# Fitting a helical minibinder to a 3D domain

The target, a 3D domain-containing protein from Bacillales, poses a problem of mixed chemistry. Its site combines acidic side chains, glycine-rich loops with exposed backbone, and a short helix offering a little nonpolar surface. A binder pays to strip water from these polar groups and has to give them suitable partners in return.

Target sequence: MQLNEQRELNKRLRAEIKRLEAKQWRDFTATAYTADCPEGCTGITKTGVDVRNQTHVNGRRVVATDPAVIPLGTVIEIRFADGRLERAIALDTGGAIRGNIIDYLVSDNATAVQFGRQRVKIRIIGEAK

Starting binder, 63 residues: MSDEEKRRRIAESIAEIARKAGITDEDRLREVAEDFVLRRSYKLGLEYRPEDVEKTIRLFLSR

Predicted complex (target, then binder):
């Protein structure tokens, strides 16, 4: 009796494992960049977004990612060493941004220097349409 | 603008950024210079060169 109960438990356990795996935090290195570049940078992301006067799109921080690791259009959550959480969207790329590295868009060079090179944890939480 | 002029402007800009930020630690200076040189070289269609990092550090120290 209740072979169906065993099958349903197995389905629930497998679904829970997949759900937990999808929500896993992964280790990344984060650096920071600005659009402001007096030597003649364009200030336009790979996806065509002008970031000279904005660091966020629809309330999400713009980041550059390696598209093979975090595809363009992906919405992520960043967890900083102090536990702070921030939502971001992969809208840019960079030649040096490969593997588990992101570049975090900020509004000025002093902030970018202060941000430095730091370890963060990242999980994928969705895709922008 | 020639590639070498682009590279010179990159090094000058980054050295000034590092000075304004008040960097005093050599390891941090090198880390900042590496990251900024790489990123900005790519934005201007240039390959990364370690000597551009050394130029940046030299300019920083010459203030």
């Amino acid at each position: 009796m209740q072979l169906n109960e065993q099958r349903e438990l197995n389905k629930r356990l497998r679904a829970e494992i997949k759900r937990l795996e999808a929500k896993q935090w992964r280790d990344f290195t984060a650096t920071a960049y600005t659009a402001d570049c007096p030597e003649g940078c364009t200030g336009i992301t790979k996806t065509g977004v002008d970031v000279r006067n904005q660091t966020h799109v629809n309330g999400r921080r713009v980041v550059a990612t390696d598209p093979a690791v975090i595809p363009l259009g992906t919405v992520i959550e960043i967890r900083f060493a102090d536990g702070r959480l921030e939502r971001a969207i992969a809208l840019d790329t960079g030649g040096a941004i490969r593997g588990n590295i992101i570049d975090y868009l900020v509004s000025d060079n002093a902030t970018a220097v202060q941000f430095g090179r730091q370890r963060v944890k990242i999980r994928i939480i969705g895709e922008a349409k | 603008m020639s590639d070498e002029e682009k590279r010179r402007r990159i090094a000058e800009s980054i050295a000034e950024i590092a000075r304004k930020a008040g960097i005093t630690d050599e390891d941090r200076l090198r880390e900042v210079a590496e990251d900024f040189v790489l990123r900005r070289s790519y934005k201007l269609g240039l390959e990364y060169r370690p000597e551009d990092v050394e130029k940046t550090i030299r300019l920083f120290l010459s203030r």

All structures here are computed, and so is every verdict on whether an edit helps, harms or leaves binding alone; nothing is measured. Each variant is built from and compared with the working design, the best one so far. Residues belong to the binder unless labelled as the target's.

## Helix 2 and the target's acidic residues

The first variant combines F36I and R40F in helix 2. F36 rests against target V113, while R40 forms a salt bridge with target E39 and hydrogen bonds to target N109 and the backbone of target D36. Computed binding drops sharply, and the model cannot place the binder reliably. Phenylalanine can make none of arginine's polar bonds, a plausible cause, though F36I may contribute.

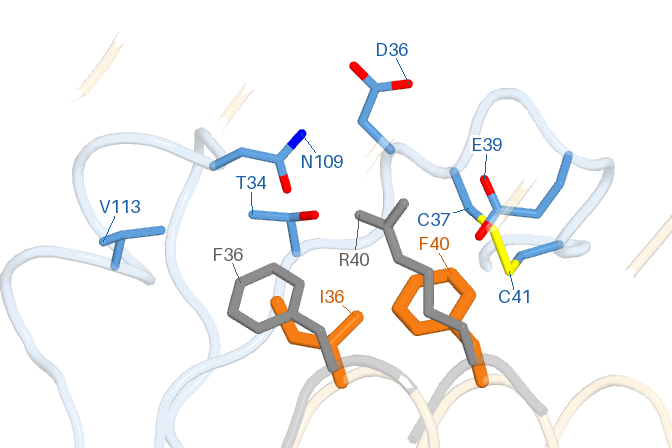
R40F and F36I laid onto the earlier design's pose near target E39, N109 and V113, with old side chains gray, new ones orange and target residues blue. Dashes in these pictures mark polar contacts in a single prediction; a bond that most other predictions lack is treated as absent in the text.

R39Y comes next, with R40P. R39 lies against target Y33, pairs with target D103 and hydrogen bonds to the backbone of target A32; R40 has the partners just described. The pair is predicted to be strongly deleterious, again without a dependable bound structure. Two positive charges disappear, and proline, lacking a backbone NH, probably disrupts the helix.

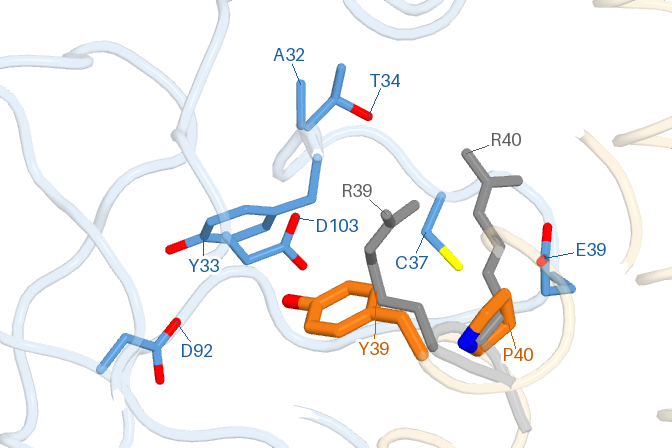
R39Y and R40P laid onto the earlier design's pose, with target Y33, E39 and D103.

Another variant joins R39Y to A21F, replacing both the partner of target D103 and a helix 1 alanine that touches target V113. By the model, it is far less likely to bind. No trustworthy pose emerges, so contacts cannot separate the two edits.

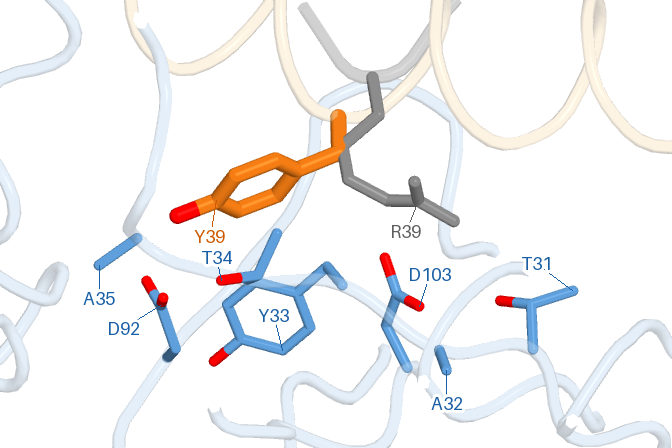
R39Y beside target A32, Y33 and D103.

R39Y is then paired with A33T, at a position with no steady target contact. The result is predicted to be neutral. T33 also stays clear of the target, and Y39 keeps the packing on target Y33 without the polar bonds. The salt bridge therefore looks dispensable here, which casts suspicion on R40P and A21F in the preceding variants.

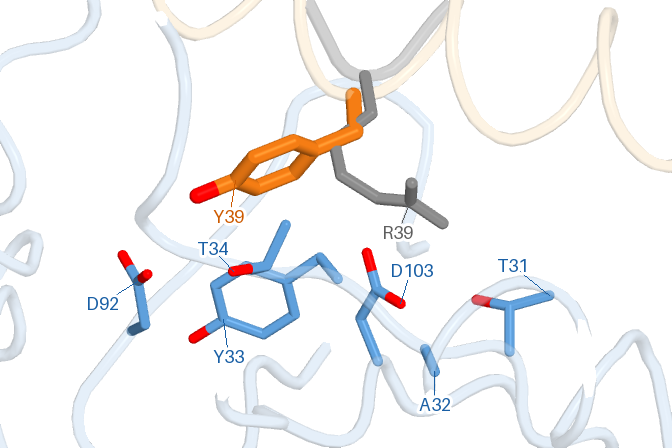
R39Y with target T31, Y33 and D103.

R39H alone exchanges the same arginine, the neighbor of target A32, Y33 and D103, for histidine. Computed binding goes up, and this becomes the working design. H39 packs on target Y33 and hydrogen bonds to target D103. Elsewhere, F36 reaches target A112 and Y42 gains contacts with target T93 and G94, while I23 loosens from target V113. A compact polar ring may let the helix settle better against the target.

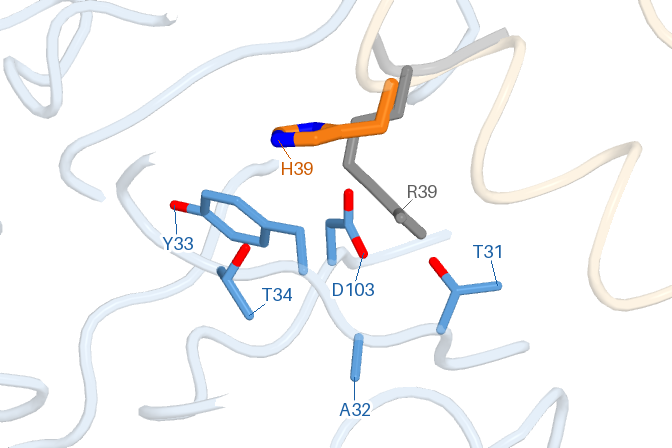
R39H among target Y33, T34 and D103.

## Around the target's short helix

A21N changes the alanine against target V113, and accompanies R63Q at the terminus, which has no steady contact. The score is essentially unchanged, so neither edit is kept. N21 touches target A110 as well as V113, suggesting room for a modest polar side chain.

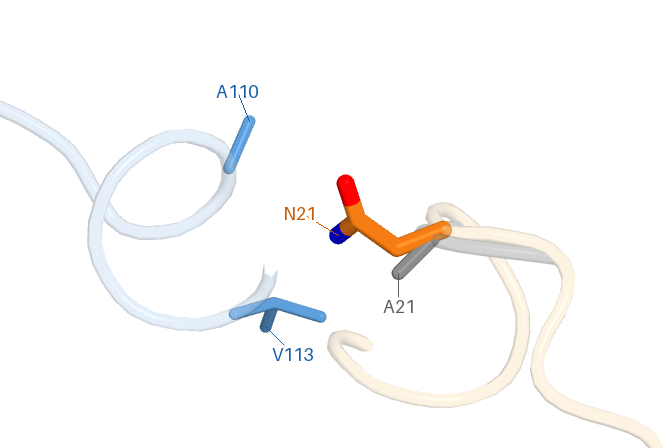
A21N beside target A110 and V113.

A21F and V32I enlarge two residues that both lean on target V113. This variant is much inferior by the score. F21 spreads over target N109, A110 and V113, but I32 only grazes V113, and E31 loses a salt bridge to target R117. Both variants containing F21 fare badly, so the ring may be too bulky, although it is never tested alone.

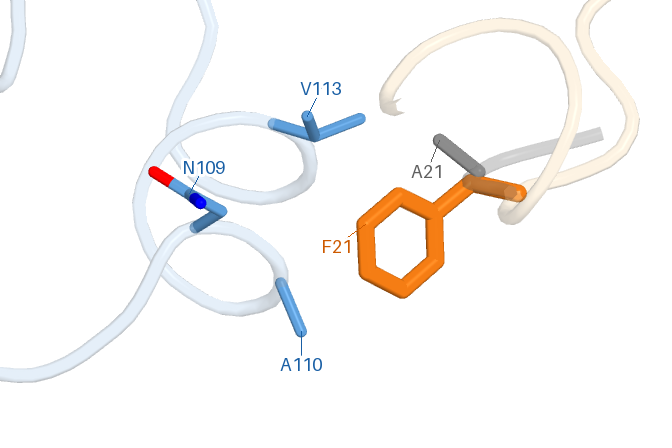
A21F with target N109, A110 and V113.

I17L alters the helix 1 residue resting on target N109, while H39Y replaces the histidine against target Y33 and D103. Computed binding falls steeply. L17 adds contact with target V113; Y39 stays on target Y33 but trades the D103 hydrogen bond for one to the backbone of target T34. Tyrosine earlier only matched arginine, so giving up histidine probably explains part of the loss, and leucine's different branching may add to it.

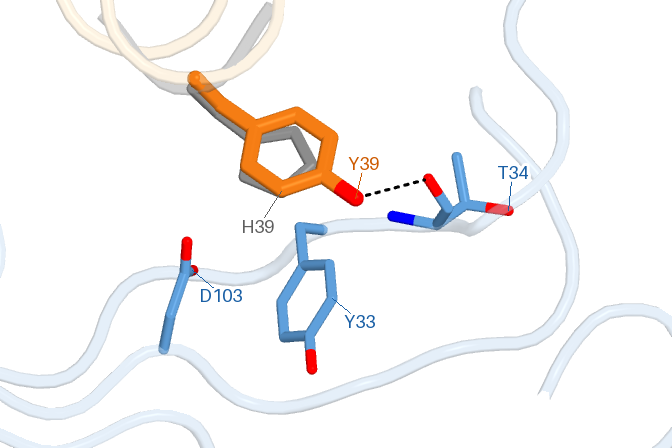
H39Y near target Y33, T34 and D103.

## Charged contacts along helix 2

I23Y and K43H arrive together. I23, in a loop, only brushes target V113, whereas K43 lies along target Y33 and C41 and forms a salt bridge with target D92. The model finds binding far less likely and settles on no convincing pose. Histidine is shorter than lysine and mostly uncharged, so it probably cannot sustain that bridge; the bulky tyrosine could also be responsible.

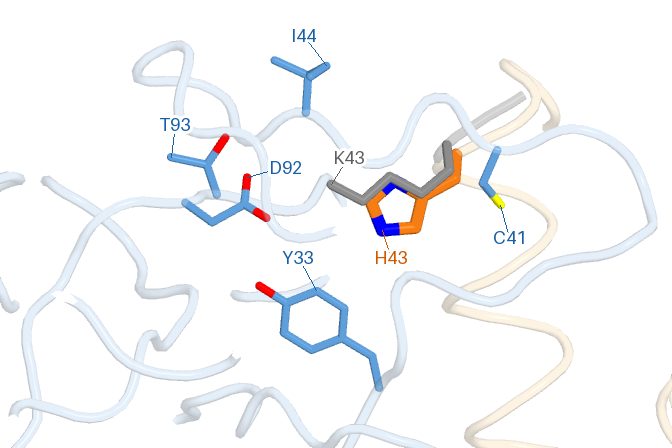
K43H with target Y33, C41 and D92.

E34Q neutralizes a glutamate paired with target R117, and H39T removes the ring that meets target Y33 and D103. The combination is predicted to be deleterious. Q34 has no lasting contact, T39 scarcely reaches either former partner, and Y42 loses its hydrogen bond to target T93. Lost charge and lost reach are both reasonable explanations.

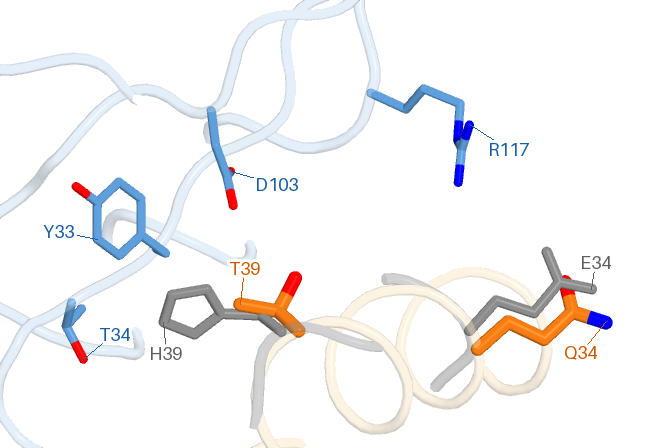
H39T and E34Q with target Y33, D103 and R117.

I17V trims the residue on target N109, alongside R40Y, which replaces the arginine now contacting target C37, E39 and N109. Computed binding goes down. V17 still touches target N109, and Y40 packs on target D36, C37 and P38, but arginine's polar bonds are gone, as are the salt bridges from E31 and K43. New packing seems a poor substitute for charge pairing, though I17V may share the blame.

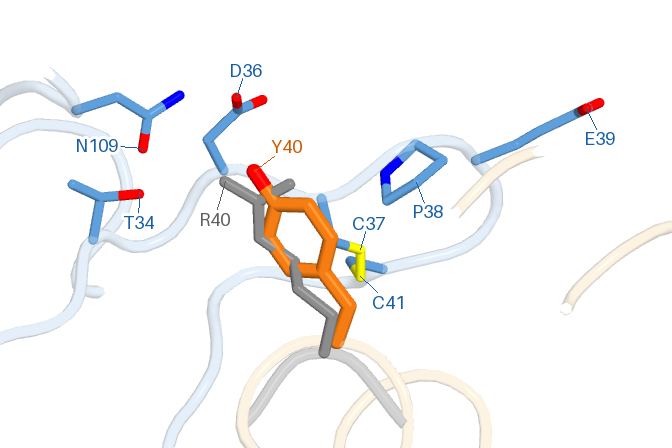
R40Y along target D36, C37, P38 and E39.

## Along helix 1

I14T changes a residue that makes no regular contact with the target. It is predicted to be neutral and is not carried forward. T14 likewise stays out of the interface, consistent with the result, although F36 picks up contact with target N109.

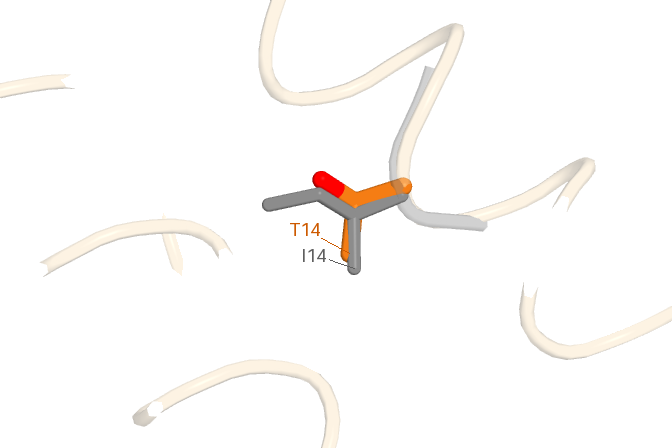
I14T, with no target residue close enough to be drawn.

S13A removes a hydroxyl that hydrogen bonds to target E39. Computed binding holds about level, and the working design stays as it is. A13 hardly touches target E39, and several contacts shift elsewhere. The serine's bond appears to be worth little, perhaps because water readily replaces it.

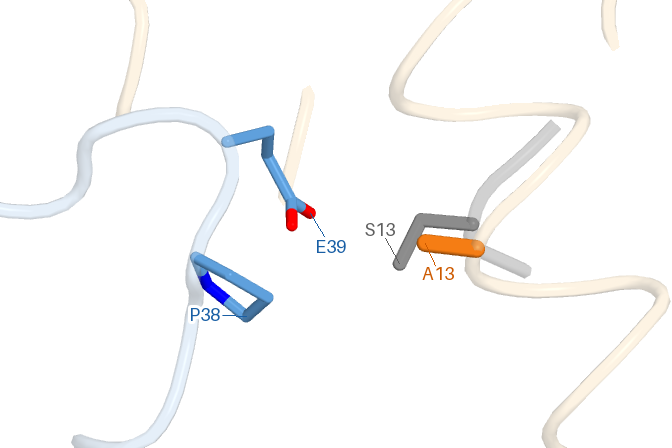
S13A next to target P38 and E39.

## Facing the target's glycine-rich loops

R40H replaces the partner of target C37, E39 and N109, while Y42Q replaces a ring that covers target T93, G94 and G95 and hydrogen bonds to T93. By the score, the variant is inferior. H40 packs only on target P38, and Q42 only on target G94. Both substitutions plausibly cost something: histidine lacks arginine's reach, and glutamine lacks a flat ring to lay over glycine backbone.

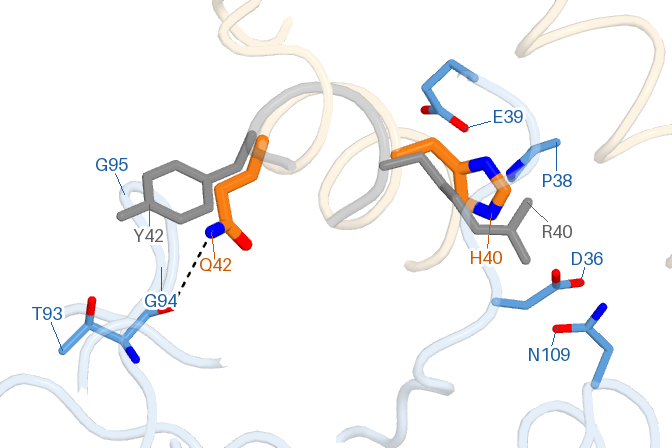
R40H and Y42Q with target P38, E39, T93, G94 and G95.

R9K changes a helix 1 arginine that just skims target E39, and L38A shortens a leucine packed on target A96. Together they are predicted to be strongly beneficial, and both enter the working design. K9 and A38 make only glancing contact with those same partners. D35 gains packing on target R117 and R40 on target E39, while H39 loses its bond to target D103. Removing leucine's bulk may let helix 2 sit closer, but the contacts do not clearly explain so large a gain, and neither edit is isolated.

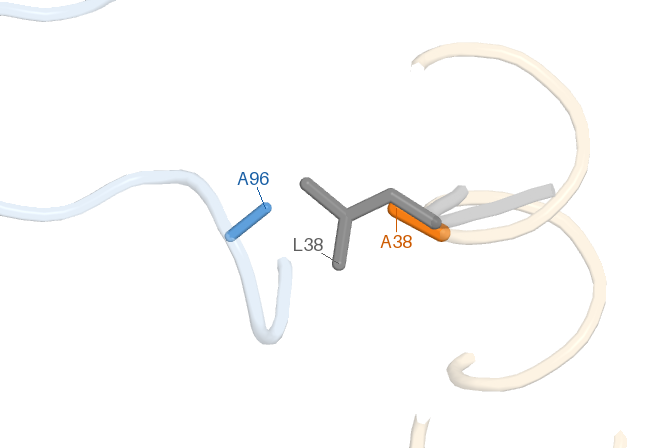
L38A opposite target A96.

R40Q alone replaces an arginine that now packs on target C37, E39 and C41, bridges to E39, and hydrogen bonds to target N109 and the backbone of target D36. The model rates this variant less likely to bind, so arginine stays. Q40 retains only the contact with target C37, and new packing on target P38 by K9, I10 and L44 evidently does not compensate. This is the cleanest evidence that position 40 needs length and positive charge.

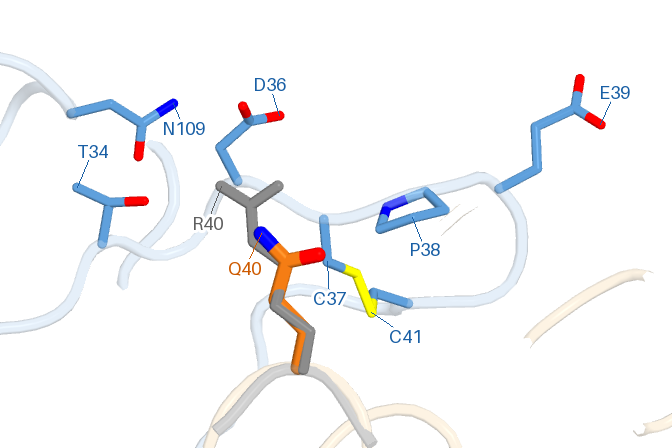
R40Q among target D36, C37, E39 and N109.

## The whole interface

The best design carries R9K, L38A and R39H. It is far superior to the start by the score, and its predicted interface is confident.

Final sequence: MSDEEKRRKIAESIAEIARKAGITDEDRLREVAEDFVAHRSYKLGLEYRPEDVEKTIRLFLSR

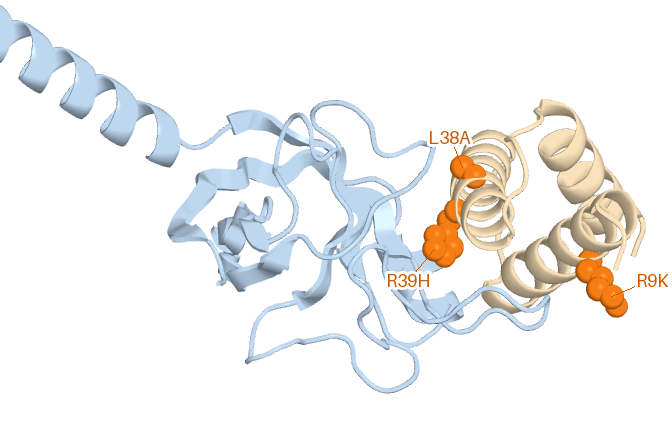
The final complex, with the target pale blue, the binder pale orange and the side chains that differ from the start as orange spheres.

The predictions favor a binder whose helix 2 carries most of the interface. Arginine at 40 serves target E39, N109 and the nearby backbone, and every variant replacing it scores worse. At 39, histidine against target Y33 is preferred to arginine, and its hydrogen bond can shift, ending on the backbone of target T34. Evidence from paired edits also supports keeping lysine at 43 for target D92, tyrosine at 42 over target T93 to G95, and glutamate at 34, which joins D35 in pairing with target R117. Alanine at 38 and lysine at 9 are favored as a pair.

Around target V113, the modelled interface uses nonpolar packing from A21, I23, V32 and F36, while the side chains at 13 and 14 tolerate the changes tried. The predictions argue against large rings at 21, proline within helix 2, and trading the charge at 40 for extra packing.